# Side-chain changes in a nanobody against an E. coli endonuclease

The target was an uncharacterized endonuclease from Escherichia coli O157:H7, or possibly one domain of it.

Target sequence: DIHGRVVRVLDGDTIEVMDSRKAVRIRLVNIDAPEKKQDYGRWSTDMMKSLVAGKTVTVTYFQRDRYGRMLGQVYAPDGMNVNQFMVRAGAAWVYEQYNTDPVLPVLQNEARQQKRGLWSDADPVPPWIWRHRK

Starting nanobody, numbered sequentially along the chain: QVQLVESGGGVVQPGRSLRLSCAASGFTFRIMYMGWYRQAPGKQRELVARIYVLVPYTNYADSVKGRFTISRDNSKNTMYLQMNSLKPEDTAVYYCAAIVLTRGGDSEEHWGQGTQVTVSS

The two are predicted to dock like this:
Amino acid sequence: DIHGRVVRVLDGDTIEVMDSRKAVRIRLVNIDAPEKKQDYGRWSTDMMKSLVAGKTVTVTYFQRDRYGRMLGQVYAPDGMNVNQFMVRAGAAWVYEQYNTDPVLPVLQNEARQQKRGLWSDADPVPPWIWRHRK
Amino acid sequence: QVQLVESGGGVVQPGRSLRLSCAASGFTFRIMYMGWYRQAPGKQRELVARIYVLVPYTNYADSVKGRFTISRDNSKNTMYLQMNSLKPEDTAVYYCAAIVLTRGGDSEEHWGQGTQVTVSS
């Protein structure tokens, strides 16, 4: 596990955490936030900043993805599951194909039905689709 | 037109309590979260407490944990800060803020004018 201060929030699913004296880039596992230039991208980033910026978080490692990125589950100082919060708030999508957390689809459906965050858009575009069209 | 109006500030003795209110009006967008910030003379504005609207969650600055409680009346669009066991170092102008999700998928910050809290013997 990593216990360290968040030194940078890159976007809604990627943060940098100080581990000893080395910054480690962590991609939040199982979720995909809107891209920076995509609708809701800045909003998603602001949500992540509000939850973790400057705070000491706990990161549990799971794996590297097929692109070599370090994936992790992030917990706020009080134990709140940040990956789940982002989905519940409509600030990120669930990666259904690779998802290992059975709670996430339930939270995404809740967010969708309540029209939270990105789900307030009538035609939201998943980030993995948006990236292809760039 | 979005407006945030703080009230409830004043001068009190150490150990006493105050309750701040922030009335929000004119929002055509969903509120993401609201918060109380404070700024003492010569210091930077700092977060005191934050309350999330989309998902029930609150957090506090370490310096006020156990003494201050943030709450919100959803039916009135009013946020409160109950400040107990006040100390001289709590002296500051207190600002409410609301961060909203705009129609275009961006966020906007809205700030009140501030209310003075002075804790002095």

Every structure and effect described here came from a computer model's assessment of the interface, and none was measured.

## 1. Tyr57Trp/Leu101Tyr/Gly104Tyr

In the starting binder, the first incumbent, Tyr57 of CDR2 lay against target Leu51, Asp78, Met80 and Phe85 and hydrogen-bonded to Asp78. In CDR3, Leu101 touched target Tyr40, Trp43 and Gly117, while Gly104 grazed target Asp39. Enlarging all three was predicted to diminish binding, and the mutant was dropped.

Trp57 kept the old contacts and added target Ala76, Tyr101 gained a hydrogen bond to the target's Gly117 backbone, and Tyr104 made only glancing contact. These contacts did not explain the loss, and no single change could be blamed.

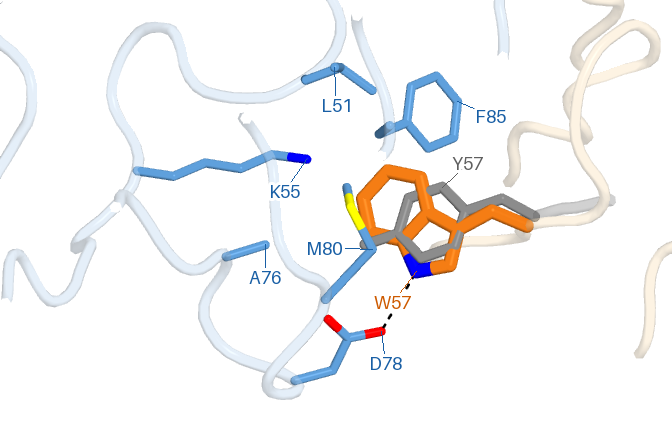
Binder change Tyr57Trp, with the old side chain gray, the new one orange, and target residues including Leu51, Asp78, Met80 and Phe85 blue. Each close-up shows one of several predicted models, with close polar atoms joined by dashes; the discussion ignores those that don't recur across predictions.

## 2. Tyr57Asn

Binder Tyr57, with its hydrophobic contacts and its bond to target Asp78, became a small amide. The mutant came out far behind in the prediction and was discarded.

The model could not place this binder reliably. Asparagine probably lacked the reach and nonpolar surface to cover target Leu51, Met80 and Phe85.

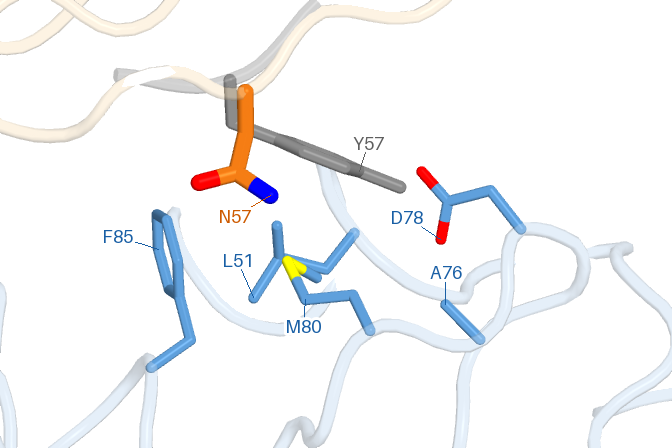
Binder change Tyr57Asn beside target Leu51, Asp78, Met80 and Phe85.

## 3. Val55Gln

Binder Val55 in CDR2 nestled against target Phe85, Arg88 and Ala89. Glutamine here was predicted to destabilize the complex greatly, so valine stayed.

No dependable binding geometry emerged. A longer, polar side chain was likely a poor match for a site that had held a compact hydrophobic one.

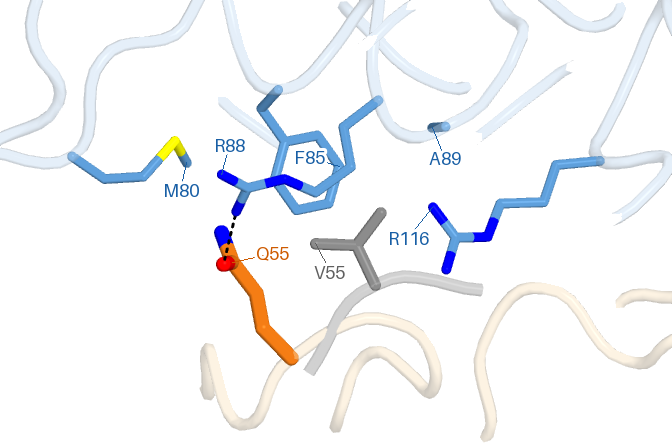
Binder change Val55Gln with target Phe85, Arg88, Ala89 and their neighbors.

## 4. Phe29Ser/Arg30Ser/Gly105Lys

In the binder's CDR1, Phe29 had no consistent target contact and Arg30 hydrogen-bonded to the backbone of target Lys115. Gly105 in CDR3 shared a backbone-to-backbone hydrogen bond with target Tyr40. Together the changes were predicted to boost binding, and the mutant became the incumbent.

Neither serine engaged the target steadily. Lys105 kept the backbone bond, rested against target Asp39 and Tyr40, and formed salt bridges with target Asp39 and Asp121. Placing a positive charge by these carboxylates seemed the likeliest benefit, although this mutant alone could not separate the three changes.

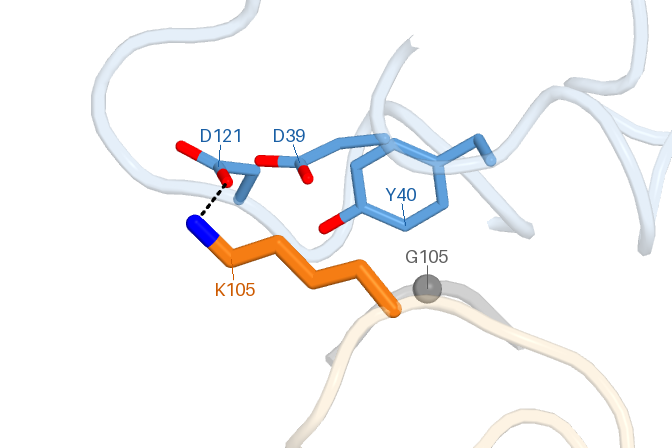
Binder change Gly105Lys with target Asp39, Tyr40 and Asp121.

## 5. Tyr33Phe/Leu54Glu/Val100Thr

Binder Tyr33 in CDR1 touched target Ser50. Leu54 in CDR2 contacted target Trp43 and Arg116, bonding to the latter through its own backbone, and Val100 in CDR3 brushed Trp43. Predicted binding was about unchanged, and the incumbent stood.

Phe33 still met Ser50, and Glu54 kept both interactions with Arg116, but neither Glu54 nor Thr100 held on to Trp43. The Tyr33 hydroxyl and the Leu54 side chain may have mattered little, though opposing effects could have canceled.

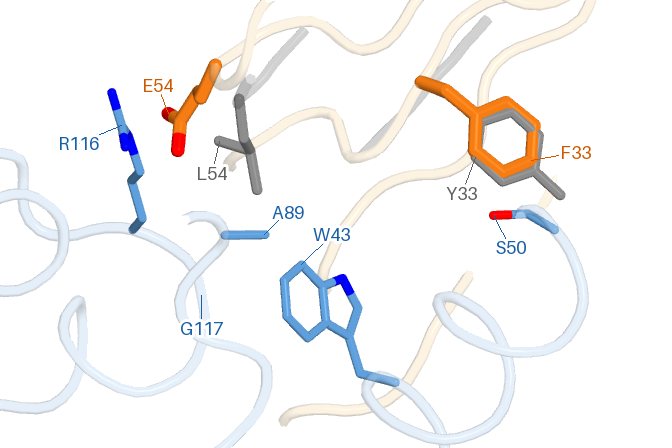
Binder changes Leu54Glu and Tyr33Phe with target residues including Trp43, Ser50 and Arg116.

## 6. Gly104Arg

Binder Gly104 in CDR3 had no lasting contact with the target. Arginine was expected to help slightly and was carried forward.

The new side chain found no steady partner either, so direct contacts did not account for the gain.

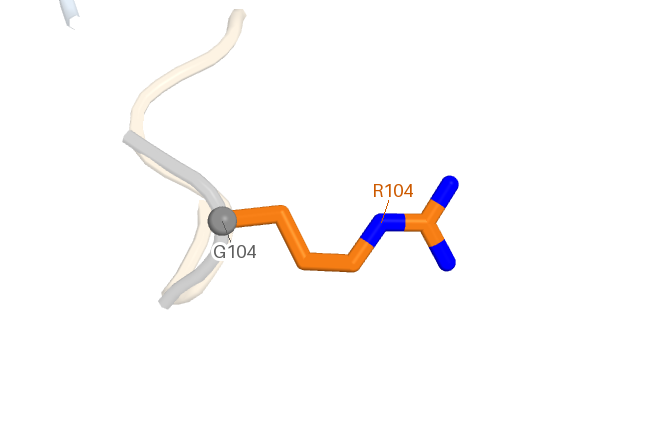
Binder change Gly104Arg, with no target residue near enough to draw.

## 7. Val100Thr

Binder Val100, which skimmed target Trp43, was now changed alone. The mutant came out about level with the incumbent in the prediction and was not kept.

Threonine, similar in shape but more polar, made the same faint contact. Nearby, binder Asp106 lost its salt bridge to target Arg42 and sat near the like-charged target Asp46, without evident net cost.

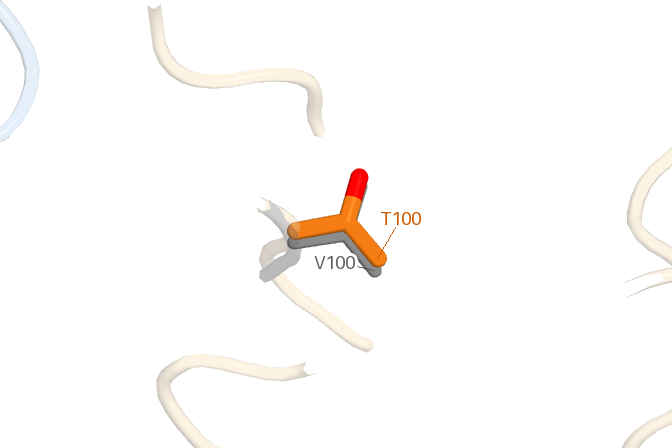
Binder change Val100Thr, with no target residue within drawing distance.

## 8. Tyr33Asn/Pro56Gln/Ser107Asn

Binder Tyr33 leaned on target Ser50, and Pro56 in CDR2 grazed target Arg88. Ser107 in CDR3 touched target Trp43 and hydrogen-bonded to target Asp46. The mutant was predicted to bind much more weakly and was set aside.

Asn33 scarcely reached Ser50, and Gln56 had no stable contact. Asn107 bonded to target Asp46 and the Arg42 backbone but left Trp43. Binder Tyr57 also lost packing against target Leu51 and Asp78, so a disturbed CDR2 fit may have outweighed the new contacts. Which change was responsible remained unresolved.

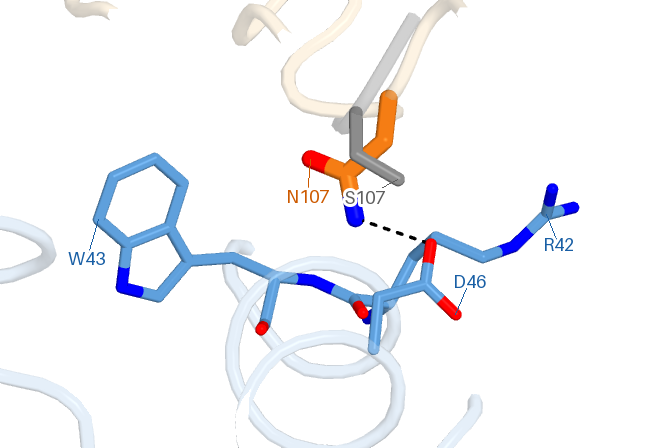
Binder change Ser107Asn with target Arg42, Trp43 and Asp46.

## 9. Ile99Leu

Binder Ile99 in CDR3 made no persistent contact with the target. Its isomer left predicted binding essentially the same, and isoleucine was retained.

Leu99 just reached target Asp46, probably too lightly to matter.

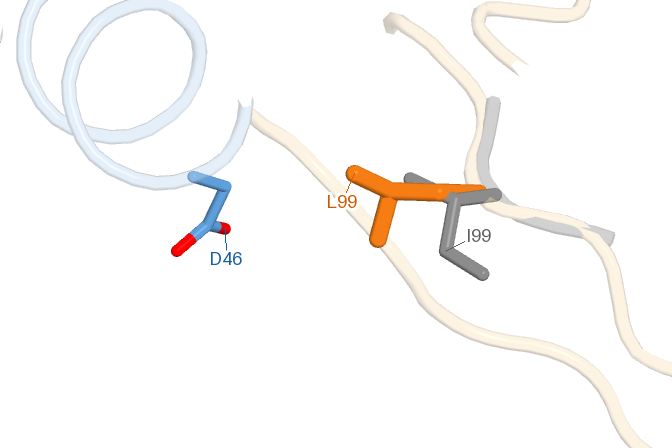
Binder change Ile99Leu beside target Asp46.

## 10. Val100Gln

Binder Val100, at the fringe of target Trp43, was replaced by a longer amide. This was expected neither to help nor to hurt, and the incumbent remained.

Gln100 touched Trp43 just as lightly. Together with the threonine result, this suggested a peripheral position that tolerated polar side chains.

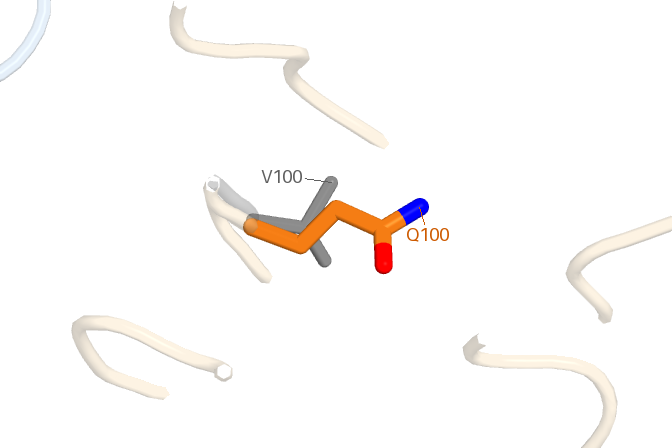
Binder change Val100Gln, with no target residue close enough to show.

## 11. Tyr57Ile

Binder Tyr57 still spanned target Leu51, Asp78, Met80 and Phe85. A branched aliphatic replacement was predicted to diminish binding sharply, and tyrosine stayed.

Ile57 contacted only Met80 and could not supply the hydrogen bond to Asp78. Binder Tyr52 also lost contact with target Met47 and Phe85. Hydrophobicity alone apparently did not suffice: as the asparagine mutant had hinted, the site seemed to need a broad ring bearing a hydrogen-bond donor. Tryptophan offered both, but had been tried only alongside other changes.

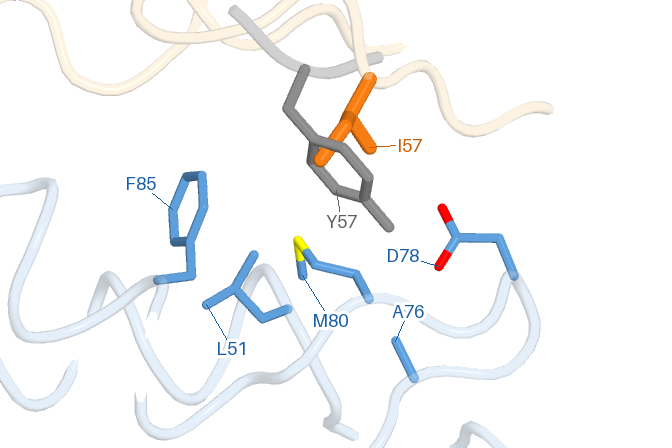
Binder change Tyr57Ile with target Leu51, Asp78, Met80 and Phe85.

## 12. Lys105Gly

Binder Lys105, salt-bridged to target Asp39 and Asp121, was returned to glycine. The reversal was predicted to destabilize the complex, so lysine was kept.

The backbone bond to target Tyr40 survived, but the salt bridges and side-chain packing vanished. This isolated one change from mutant 4 and supported a contribution from the lysine itself, probably through charge pairing.

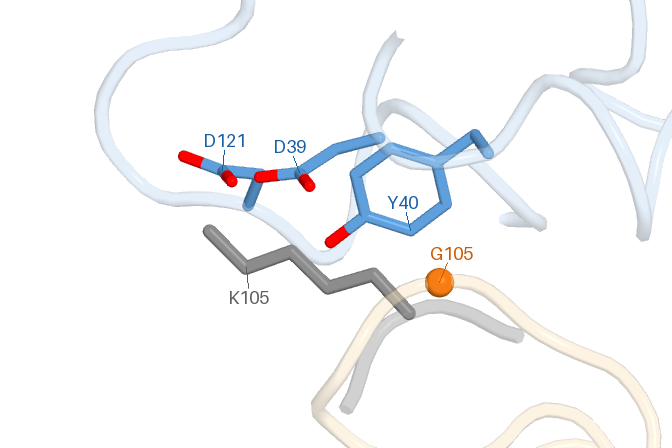
Binder change Lys105Gly with target Asp39, Tyr40 and Asp121.

## 13. Asp106Ser

Binder Asp106 in CDR3 lay against target Arg42 and formed a salt bridge with it. The serine mutant came out slightly ahead in the prediction and became the incumbent.

Ser106 only brushed target Arg42 and Trp43, so the contacts offered no clear explanation. Perhaps removing a negative charge near the target's acidic residues repaid the loss of the bridge, which had already appeared dispensable in mutant 7.

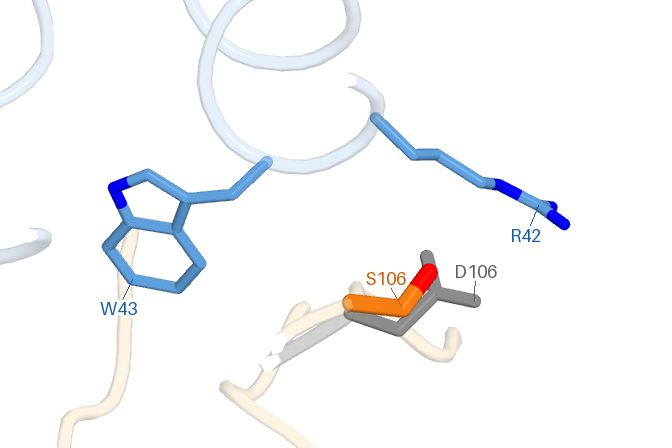
Binder change Asp106Ser with target Arg42 and Trp43.

## 14. Pro56Gln/Ser106Gln/Ser107Gln

In the incumbent, binder Pro56 rested on target Arg88, and Ser106 grazed target Arg42 and Trp43. Binder Ser107 touched Trp43 and bonded to target Asp46. Glutamine at all three positions was expected to hurt badly, and the mutant was rejected.

Gln56 hardly met Arg88, Gln106 had no regular partner, and Gln107 lay against Trp43 and Asp46 without the hydrogen bond. In CDR1, binder Met32 lost target Asp46 and Met47, and Tyr33 shifted from target Ser50 to Met47. Like mutant 8, this one removed a rigid proline and enlarged Ser107. Either might have altered how the loops sat, but neither was tested alone.

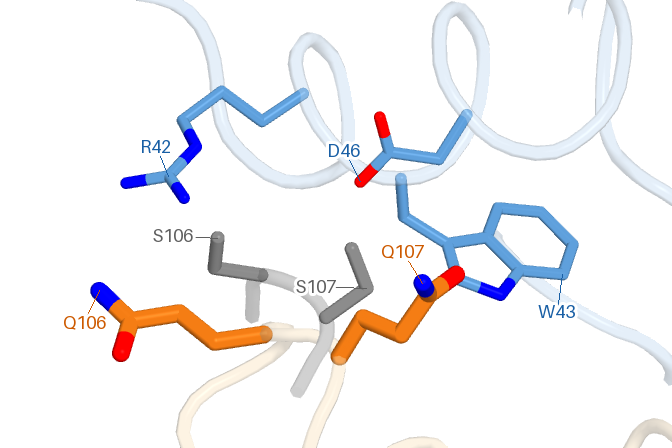
Binder changes Ser107Gln and Ser106Gln with target Arg42, Trp43 and Asp46.

## 15. Leu54Phe

Binder Leu54 contacted target Trp43 and Arg116, with its backbone bonded to Arg116. Phenylalanine made no appreciable difference to predicted binding and was not adopted.

Phe54 preserved these interactions, although binder Val55 lost contact with target Ala89. Leucine, glutamate and phenylalanine all kept the backbone bond, which may explain the tolerance here.

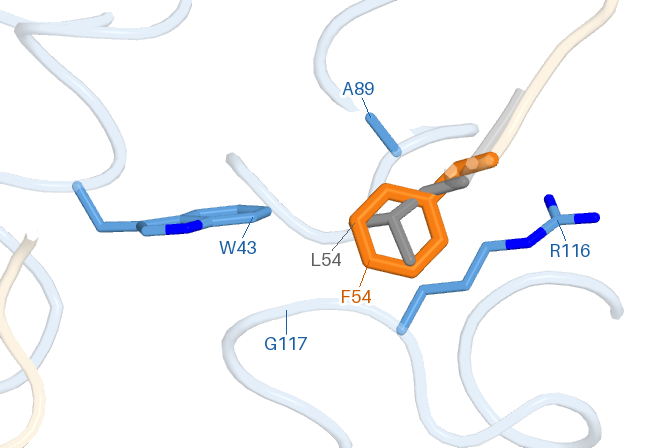
Binder change Leu54Phe with target Trp43, Ala89, Arg116 and Gly117.

## The resulting design and what the predictions favored

The best design was mutant 13, carrying Phe29Ser/Arg30Ser/Gly104Arg/Gly105Lys/Asp106Ser. It was predicted to bind far more tightly than the starting nanobody, and its interface was modeled with confidence.

Final sequence: QVQLVESGGGVVQPGRSLRLSCAASGFTSSIMYMGWYRQAPGKQRELVARIYVLVPYTNYADSVKGRFTISRDNSKNTMYLQMNSLKPEDTAVYYCAAIVLTRRKSSEEHWGQGTQVTVSS

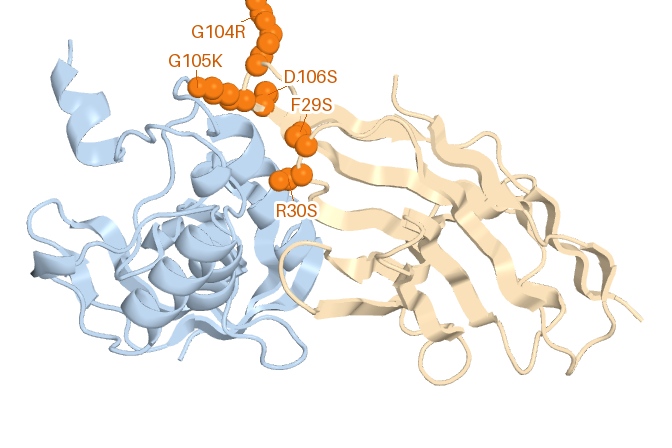
The final complex, with the target pale blue, the binder pale orange, and side chains differing from the start as orange spheres.

The predictions favored a binder whose CDR2 covered the target's hydrophobic surface around Leu51, Met80 and Phe85. That meant tyrosine at 57, bonded to target Asp78, and a compact nonpolar valine at 55. Binder Met32, Arg50 and Tyr52 also contacted the target's helical stretch from Trp43 to Leu51, but were never varied.

In CDR3, the predictions favored lysine at 105, facing target Asp39 and Asp121, with slight preferences for arginine at 104 and serine at 106. Binder Leu101 covered target Tyr40 and Trp43, and the small Ser107 bonded to target Asp46. Binder positions 54, 99 and 100 accepted the replacements tried without gain.

The changes to avoid were a smaller, nonaromatic residue at 57, a longer polar one at 55, and loss of the lysine at 105. Combinations that replaced Pro56 while enlarging Ser107, or that put larger aromatics at 57, 101 and 104 together, were also predicted to diminish binding.